Antibody variants against a Bacteroidota HEAT repeat protein

The starting design is an antibody Fv that sits on a largely acidic, helical surface near the C-terminus of its target, a HEAT repeat domain-containing protein from Bacteroidota. Every structure and binding effect described here is computed, not measured.

Target: MSEIKRNDNRFNNIIKDLLSDDNQKILVALKQLRISGKPEAIHPILDVYIKNNDAEIKQEISSLLFDLKLEKAIDELIKAIASKKYSEIKPFLISIFWQSGLDVSNHIDFLIKQAIKNDYLVCLEVLTVIENFDATFNEEEINDLILDLEEAIDEDETEKQNLLLSLKVVLQQLNVEF

Starting design: VH: QVQLQESGPGLVKPSETLSLTCTVSGFTGTNVAYHWVRQAPGKGLEWLGVILDNGITNYNTPFTSRLTISVDTSKNQFSLKLSSVTAADTAVYYCARGGDSILKHWGQGTLVTVSS VL: EIVLTQSPDFQSVTPKEKVTITCRASQSIFKNFHWYQQKPDQSPKLLIKHAKKLESGIPSRFSGSGSGTDFTLTINSLEAEDAATYYCQQSLRVPLTFGQGTKLEIK

This is the structural model for those sequences.
């Protein structure tokens, strides 16, 4: 069997153990994914996170996700955040970006849309992520996002309004070029 | 639903001070801006200035020496004082409110005539 | 200060016609641009915010377009009640400025 097929079989066996009902197999699989993980493992890991209530497993998953360094993981996390399947853990998913240090600045439009559409906790995590941005942005694109926030602020009558105001201030202070 | 109403004298003598109050009712929310806009008879809209809830003001350049805008948050009122008026200050005066520099809610306006 | 120039100053129109009003800014204001309607003896009323966003309660025959320096208000199938003066306004820089107005009258 070629080395490519052997590596696929090893990864498939790790995913099989990850999705099992045996917590010890899950923990071993998580440790193996820390060493040889692929972006394809992110959604299976999140499936375990939402279904398994064991505190040690959730802690190991969080530790793994907060240590992510692969830029390809960003796309899989963005897909997860947009998915109805993981809607109950959106604040946790967004927090991965500031916890791991993954640079998600190219997705600022997506993050602002999430803050506007969702509840207080989602907005808070988006604010935390964007506060740490160090990139340079297009001035017109940032102005458009500021206008979107102004509309949301005008319509909001809840405590979220203050977070949206804070988010607007953060966007106004970002580095921009024409 | 927010409602605004201007009040004050409709007639002011030249060289005196024009003084108006805007009363805001049905208010909800925070971090709002309160504007004064005027319209001379047969003319367009002229922005006079703004005051924020925290008392920060910005005045249109021609009015910086004559205009004072103030707010009394305990009464949900904000006011306009324009000193040293002339016939050129005859206009309908509007108060307006918005979350930012958009004038979403307007009072009905009050005509102030400057005449001896 | 940012100068807004409307065109035309005045237009006599027939009901059910499509009407177009333009406004040009002296510098780019992105989408920090709004349209107001003022009927005779009434206060101004916000129609469109941020160039294109129709305000709640405004009929769908009104629409806005543009970004940067050139903006357009369109009334698709004019109604008699639309006889009014229309003002554009920029919100990018203090002092806030209005266009000179466009008066629409029904023939």
């Amino acid at each position: 069997m070629s080395e490519i097929k052997r590596n696929d079989n090893r990864f498939n066996n790790i995913i099989k153990d990850l999705l099992s009902d045996d917590n010890q197999k899950i923990l071993v699989a998580l440790k193996q994914l820390r060493i040889s993980g692929k972006p394809e493992a992110i959604h299976p890991i999140l499936d375990v996170y939402i279904k398994n209530n064991d505190a040690e497993i959730k802690q190991e998953i969080s530790s793994l996700l907060f240590d992510l360094k692969l830029e390809k993981a960003i796309d899989e996390l963005i897909k997860a955040i947009a998915s109805k399947k993981y809607s109950e853990i959106k604040p946790f998913l967004i927090s991965i970006f500031w916890q791991s240090g993954l640079d998600v600045s190219n997705h600022i439009d997506f993050l602002i849309k999430q803050a506007i559409k969702n509840d207080y906790l989602v907005c808070l995590e988006v604010l935390t992520v964007i506060e740490n941005f160090d990139a340079t942005f297009n001035e017109e694109e940032i102005n458009d996002l500021i206008l979107d926030l102004e509309e949301a602020i005008d319509e909001d009558e809840t405590e979220k309004q203050n977070l949206l105001l804070s988010l607007k201030v953060v966007l106004q202070q970002l580095n921009v070029e024409f | 639903q927010v409602q605004l109403q201007e009040s004050g004298p409709g007639l002011v003598k030249p060289s005196e001070t024009l003084s108006l109050t805007c009363t805001v009712s049905g208010f909800t929310g925070t971090n709002v801006a309160y504007h004064w806009v005027r319209q001379a008879p047969g003319k367009g809209l002229e922005w006079l200035g703004v005051i924020l809830d925290n008392g920060i003001t910005n005045y249109n350049t021609p009015f910086t020496s004559r205009l004072t805008i103030s707010v009394d948050t305990s009464k949900n009122q904000f006011s306009l004082k324009l000193s040293s008026v002339t016939a050129a200050d005859t206009a309908v005066y509007y108060c307006a409110r918005g979350g930012d520099s958009i004038l979403k809610h307007w009072g009905q306006g009050t005509l102030v005539t400057v005449s001896s | 200060e940012i100068v807004l120039t409307q065109s035309p100053d005045f237009q006599s129109v027939t009901p059910k016609e499509k009407v177009t009003i333009t406004c040009r800014a002296s510098q780019s204001i992105f989408k920090n641009f709004h349209w107001y309607q003022q009927k005779p003896d009434q206060s101004p009323k916000l129609l469109i915010k941020h160039a294109k966003k129709l305000e709640s309660g405004i009929p769908s025959r009104f629409s806005g377009s543009g970004s940067g320096t050139d903006f357009t208000l369109t009334i698709n199938s004019l109604e008699a009640e639309d006889a009014a003066t229309y003002y554009c306004q920029q919100s990018l820089r203090v002092p806030l400025t209005f266009g000179q107005g466009t008066k629409l009258e029904i023939k």

H: and L: mark the binder's heavy and light chains, and target residues have no prefix. Numbering is sequential along each chain.

In the heavy chain, H:Asn31 rests on Leu165, H:Lys104 forms a salt bridge with Asp154, and H:Asp100 pairs with Lys168 while pressing against Glu150. In the light chain, L:Phe30 covers Glu139, Glu140 and Asn143, L:Lys31 pairs with Asp144, and L:Asn32 hydrogen-bonds to Asn143. L:His50 meets Leu147 and Glu151, L:Lys53 leans on Glu151, and framework L:Ser67 hydrogen-bonds to Glu140. Each trial modifies the template, the best design so far, and is compared with it.

1. What does H:K104S/L:I29V do in CDR-H3 and CDR-L1? Result: The variant scores far below the template and is dropped. Serine cannot keep the salt bridge from H:Lys104 to Asp154, and no reliable pose emerges. L:Ile29 has no steady target contact, so the lost charge is the likelier cause, although the swaps are not tested separately.

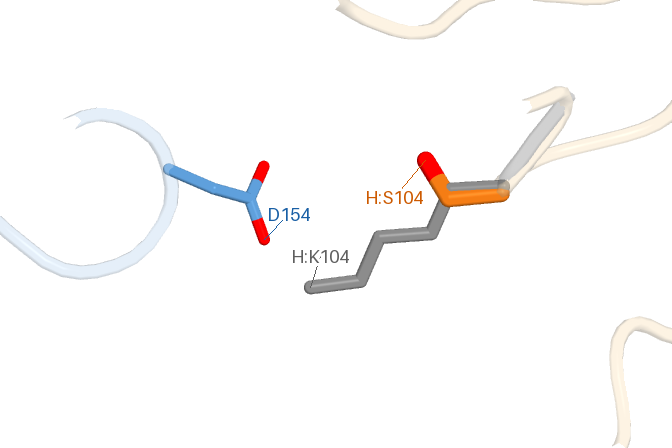
H:K104S near Asp154, overlaid on the template's pose, with the old side chain gray, the new one orange and target residues blue. Each close-up shows one of several predicted models, with close polar atoms joined by dashes; the text counts only contacts that most of the models share.

2. How does H:N31D fare in CDR-H1? Result: Predicted affinity falls sharply, and the template stays. H:Asn31 lies against Leu165, whereas the aspartate variant cannot be placed with confidence. The swap adds a negative charge with little change in size, but the old contact alone does not explain the loss.

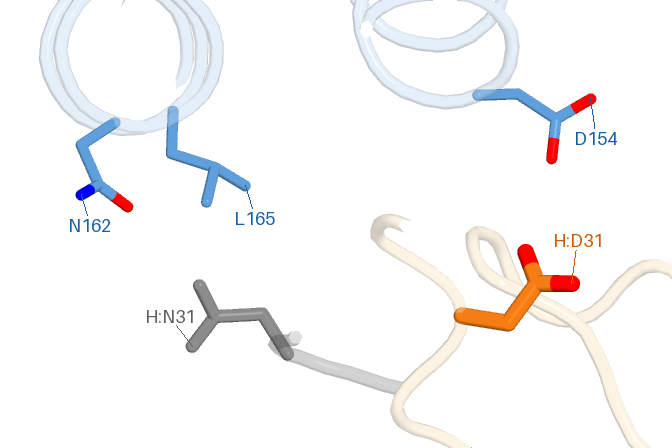
H:N31D overlaid on the template's pose, with Asp154, Asn162 and Leu165.

3. What follows from lengthening a CDR-H3 acid with H:D100E? Result: The design ranks higher and becomes the template. Aspartate bridges to Lys168 but crowds the like-charged Glu150. Glutamate only grazes Lys168, and elsewhere L:Asn32 gains packing against Leu147. The extra reach may give the carboxylate more freedom to settle among the neighboring charges.

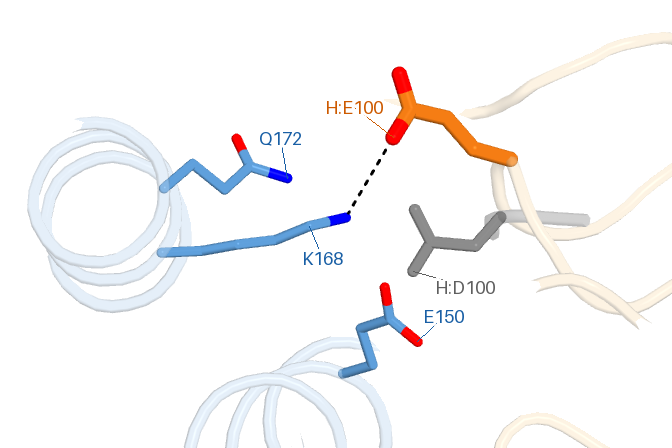
H:D100E with Glu150, Lys168 and Gln172.

4. What is the effect of L:K53Y in CDR-L2? Result: The predicted effect is strongly negative, so lysine stays. In the template, L:Lys53 both touches Glu151 and forms a salt bridge with it. The tyrosine variant has no dependable pose, plausibly because a bulky neutral ring suits this acidic patch less than a flexible cation does.

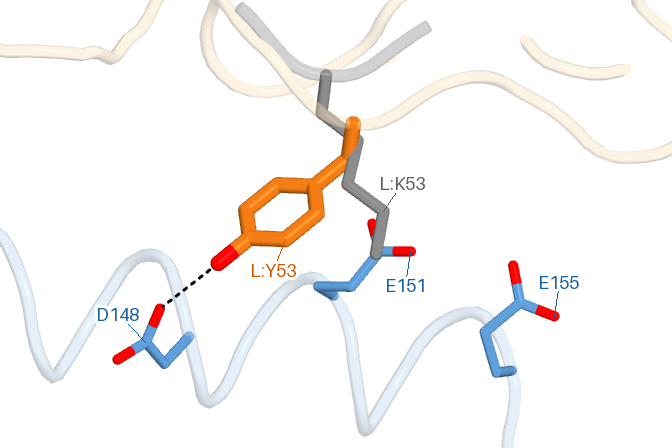
L:K53Y with Asp148, Glu151 and Glu155.

5. How does H:T30V/H:G99N, in CDR-H1 and CDR-H3, compare? Result: It scores above the template, and both swaps carry forward. H:Thr30 only brushes Gln161, while the nonpolar valine packs against it. H:Gly99 has no steady contact, while asparagine just reaches Glu150 and Asp154. Fuller surface contact may outweigh the return of H:Glu100 to the vicinity of Glu150, but neither swap can be credited alone.

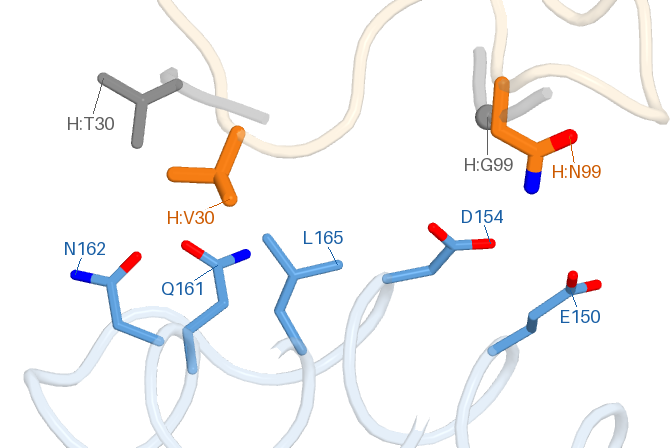
H:T30V/H:G99N with Glu150, Asp154, Gln161, Asn162 and Leu165.

6. What does H:N31D do on this template? Result: Predicted affinity rises, and the variant becomes the template. Aspartate keeps the Leu165 contact and adds a salt bridge to Lys168. H:Val30 now also reaches Leu165 and H:Asn99 hydrogen-bonds to Glu150, although L:Glu55 comes near the like-charged Asp154. The same swap ranks far lower in trial 2, which suggests that the intervening heavy-chain changes let the new charge find its partner.

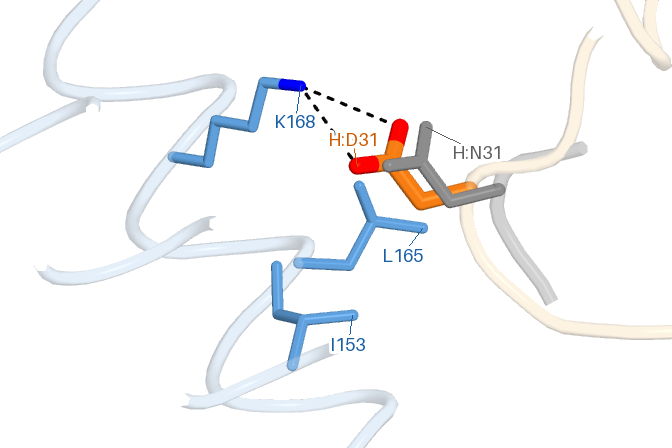
H:N31D with Ile153, Leu165 and Lys168.

7. What happens with L:K31Q/L:N32Y in CDR-L1? Result: The pair ranks far lower and is set aside. In the template, L:Lys31 pairs with Asp144, and L:Asn32 bonds to Asn143 and touches Leu147. The variant is modelled in a different pose, where L:Gln31 hydrogen-bonds to Gln99, and L:Tyr32 lies against Leu124 and Glu125 and bonds to Glu125 and Thr128. Lost charge, added bulk or both may disfavor the original site.

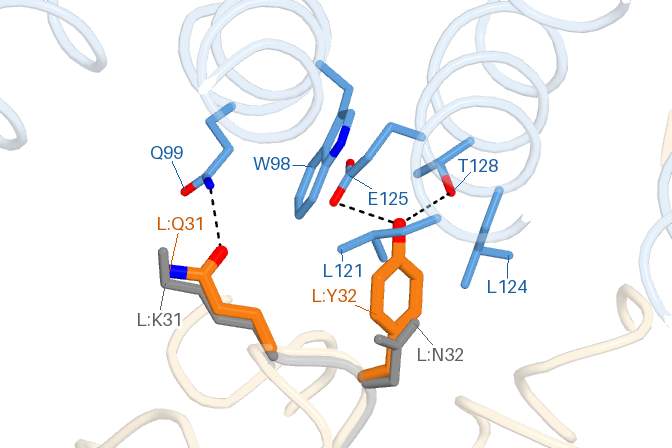
L:K31Q/L:N32Y with Trp98, Gln99, Leu124, Glu125 and Thr128, the template overlaid on the new pose.

8. Where does the single swap L:N32I rank? Result: It ranks far below the template, which stands. Isoleucine could in principle pack against Leu147, but it cannot replace asparagine's hydrogen bond to Asn143. No trustworthy pose is found, consistent with a need for a compact polar side chain here.

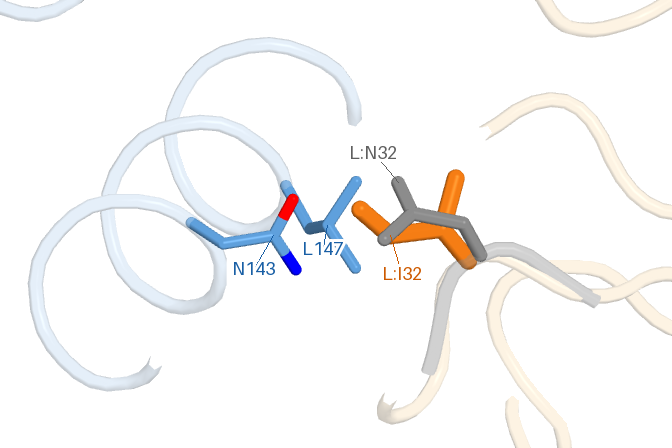
L:N32I overlaid on the template's pose, with Asn143 and Leu147.

9. What comes of H:V30T/L:H50N in CDR-H1 and CDR-L2? Result: The pair is expected to hurt badly and is not kept. H:Val30 rests on Gln161 and Leu165, while L:His50 sits against Leu147 and Glu151 and hydrogen-bonds to Glu150 and Glu151. Threonine is more polar than valine and asparagine lacks a ring, so either could weaken packing. The variant's pose is too uncertain to show which.

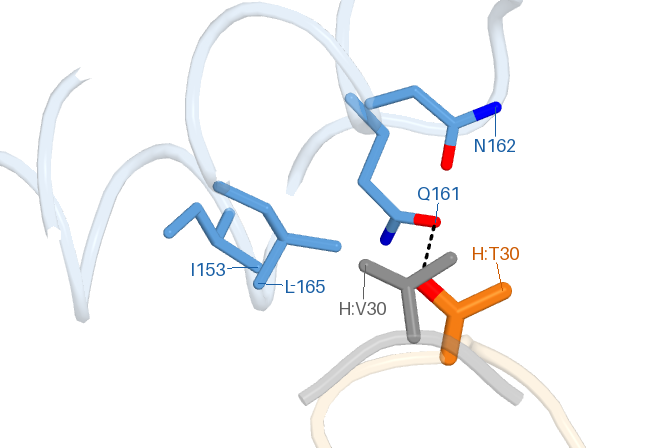
H:V30T with Ile153, Gln161, Asn162 and Leu165.

10. How does L:H50S fare alone? Result: Predicted affinity falls steeply, so histidine remains. Serine makes only glancing contact with Leu147 and loses the bonds to Glu150 and Glu151. The links from L:Lys31 to Asp144 and from L:Asn32 to Asn143 also disappear. H:Asn99 now touches Glu150 without bonding, and H:Asp31 presses on Lys168 while nearing the like-charged Glu150. Histidine's polar ring thus appears to help seat both chains.

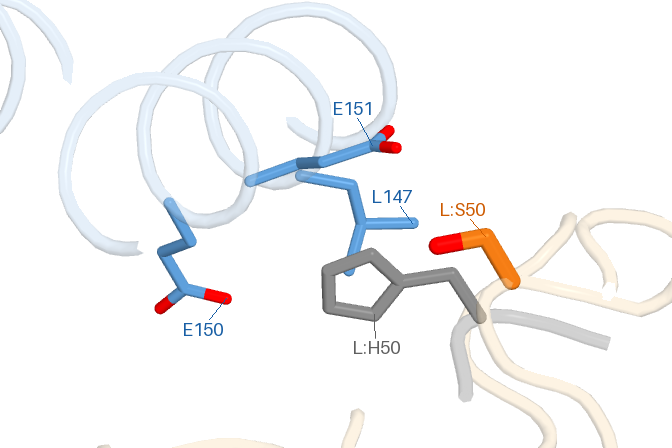
L:H50S with Leu147, Glu150 and Glu151.

11. What does L:L92T do in CDR-L3? Result: The variant scores far below the template and is discarded. L:Leu92 only skims Asn143, yet with threonine the binder has no convincing placement. So light a contact does not explain so large a change.

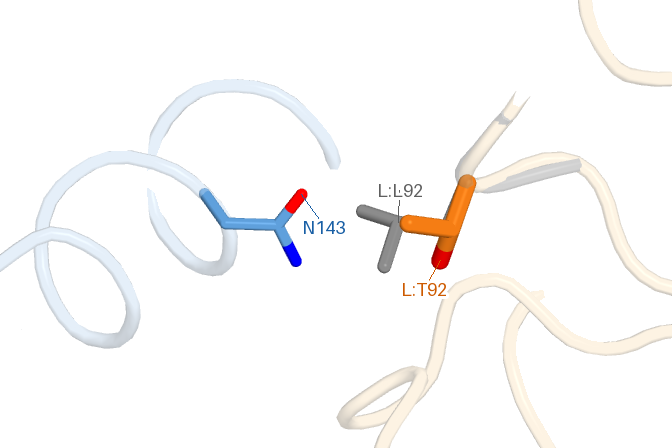
L:L92T overlaid on the template's pose, beside Asn143.

12. What is the effect of H:E100Q/L:R93Q in the two CDR3 loops? Result: The predicted effect is large and negative, and the template holds. There, H:Glu100 bridges to Lys168 despite nearby Glu150, and L:Arg93 bridges to Glu139. Neither glutamine keeps a steady contact. The pose shifts, parting H:Val30 from Leu165 and breaking the bond from L:His50 to Glu150. The lost attractions probably outweigh the eased repulsion at H:Glu100 and L:Glu55, though each swap's share is unknown.

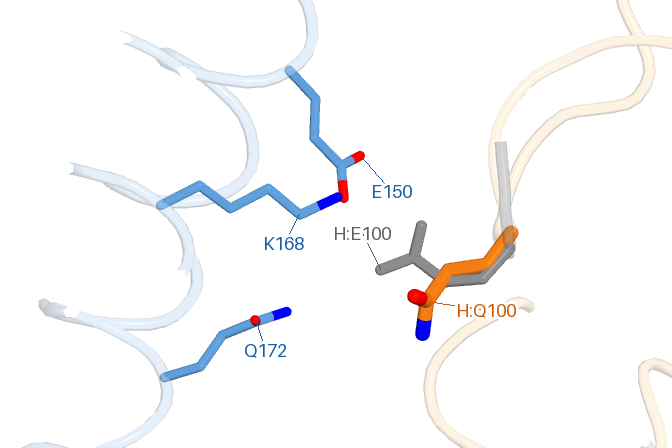
H:E100Q with Glu150, Lys168 and Gln172.

13. How does L:N32P compare in CDR-L1? Result: It ranks much lower, and asparagine is retained. L:Asn32 engages Asn143 and Leu147, while the proline variant yields no reliable pose. Like isoleucine, proline has no side-chain group for hydrogen bonding, and it may also distort the loop.

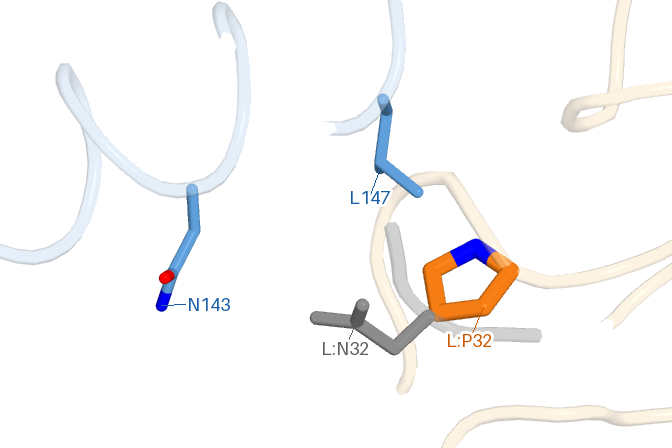
L:N32P with Asn143 and Leu147.

14. What happens with L:F30V in the same loop? Result: The swap is expected to hurt greatly and is left out. The ring of L:Phe30 spans Glu139, Glu140, Asn143 and Phe178. Valine is probably too small to cover that surface, and the variant cannot be confidently positioned.

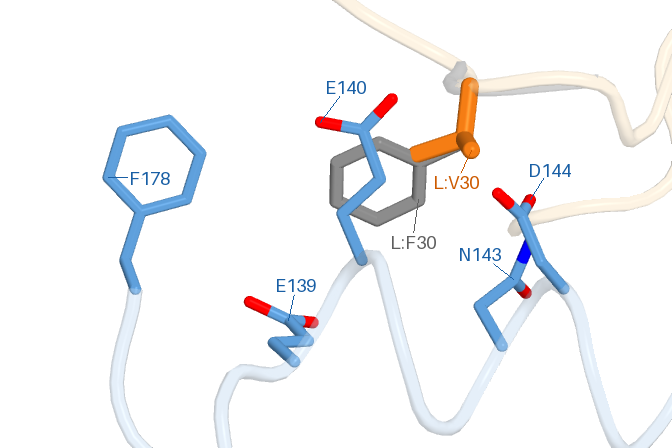
L:F30V overlaid on the template's pose, with Glu139, Glu140, Asn143, Asp144 and Phe178.

The best design overall comes from trial 6. It carries H:T30V/H:N31D/H:G99N/H:D100E and ranks far higher than the start.

Final design: VH: QVQLQESGPGLVKPSETLSLTCTVSGFTGVDVAYHWVRQAPGKGLEWLGVILDNGITNYNTPFTSRLTISVDTSKNQFSLKLSSVTAADTAVYYCARGNESILKHWGQGTLVTVSS VL: EIVLTQSPDFQSVTPKEKVTITCRASQSIFKNFHWYQQKPDQSPKLLIKHAKKLESGIPSRFSGSGSGTDFTLTINSLEAEDAATYYCQQSLRVPLTFGQGTKLEIK

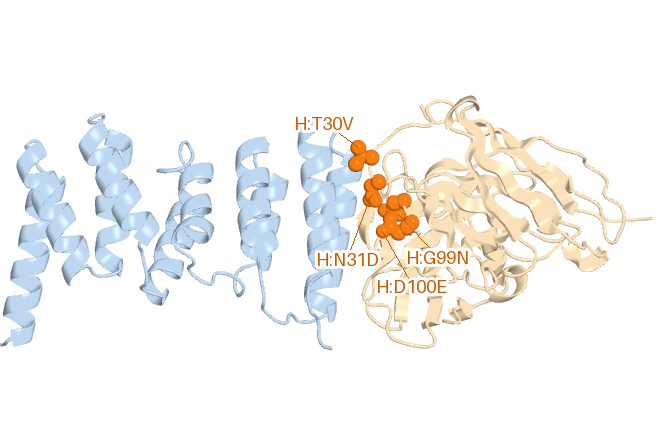
The final complex, with the target pale blue, the binder pale orange and side chains that differ from the start as orange spheres.

Against this target, the predictions favor positive side chains along the acidic surface: H:Lys104 and L:Lys49 at Asp154, L:Lys31 at Asp144, L:Lys53 by Glu151 and Glu155, and L:Arg93 at Glu139. Around Lys168 they favor acids, H:Glu100 and H:Asp31, the latter only with the other heavy-chain swaps in place. Nonpolar H:Val30 near Leu165 and polar H:Asn99 near Glu150 are favored as a pair.

The light chain scores best with a broad aromatic ring at L:Phe30, a compact amide at L:Asn32 and a hydrogen-bonding ring at L:His50, and with L:Leu92 left alone. The predictions argue against shrinking those rings, putting bulky or nonpolar residues in place of L:Asn32, and neutralizing the side chains that form salt bridges.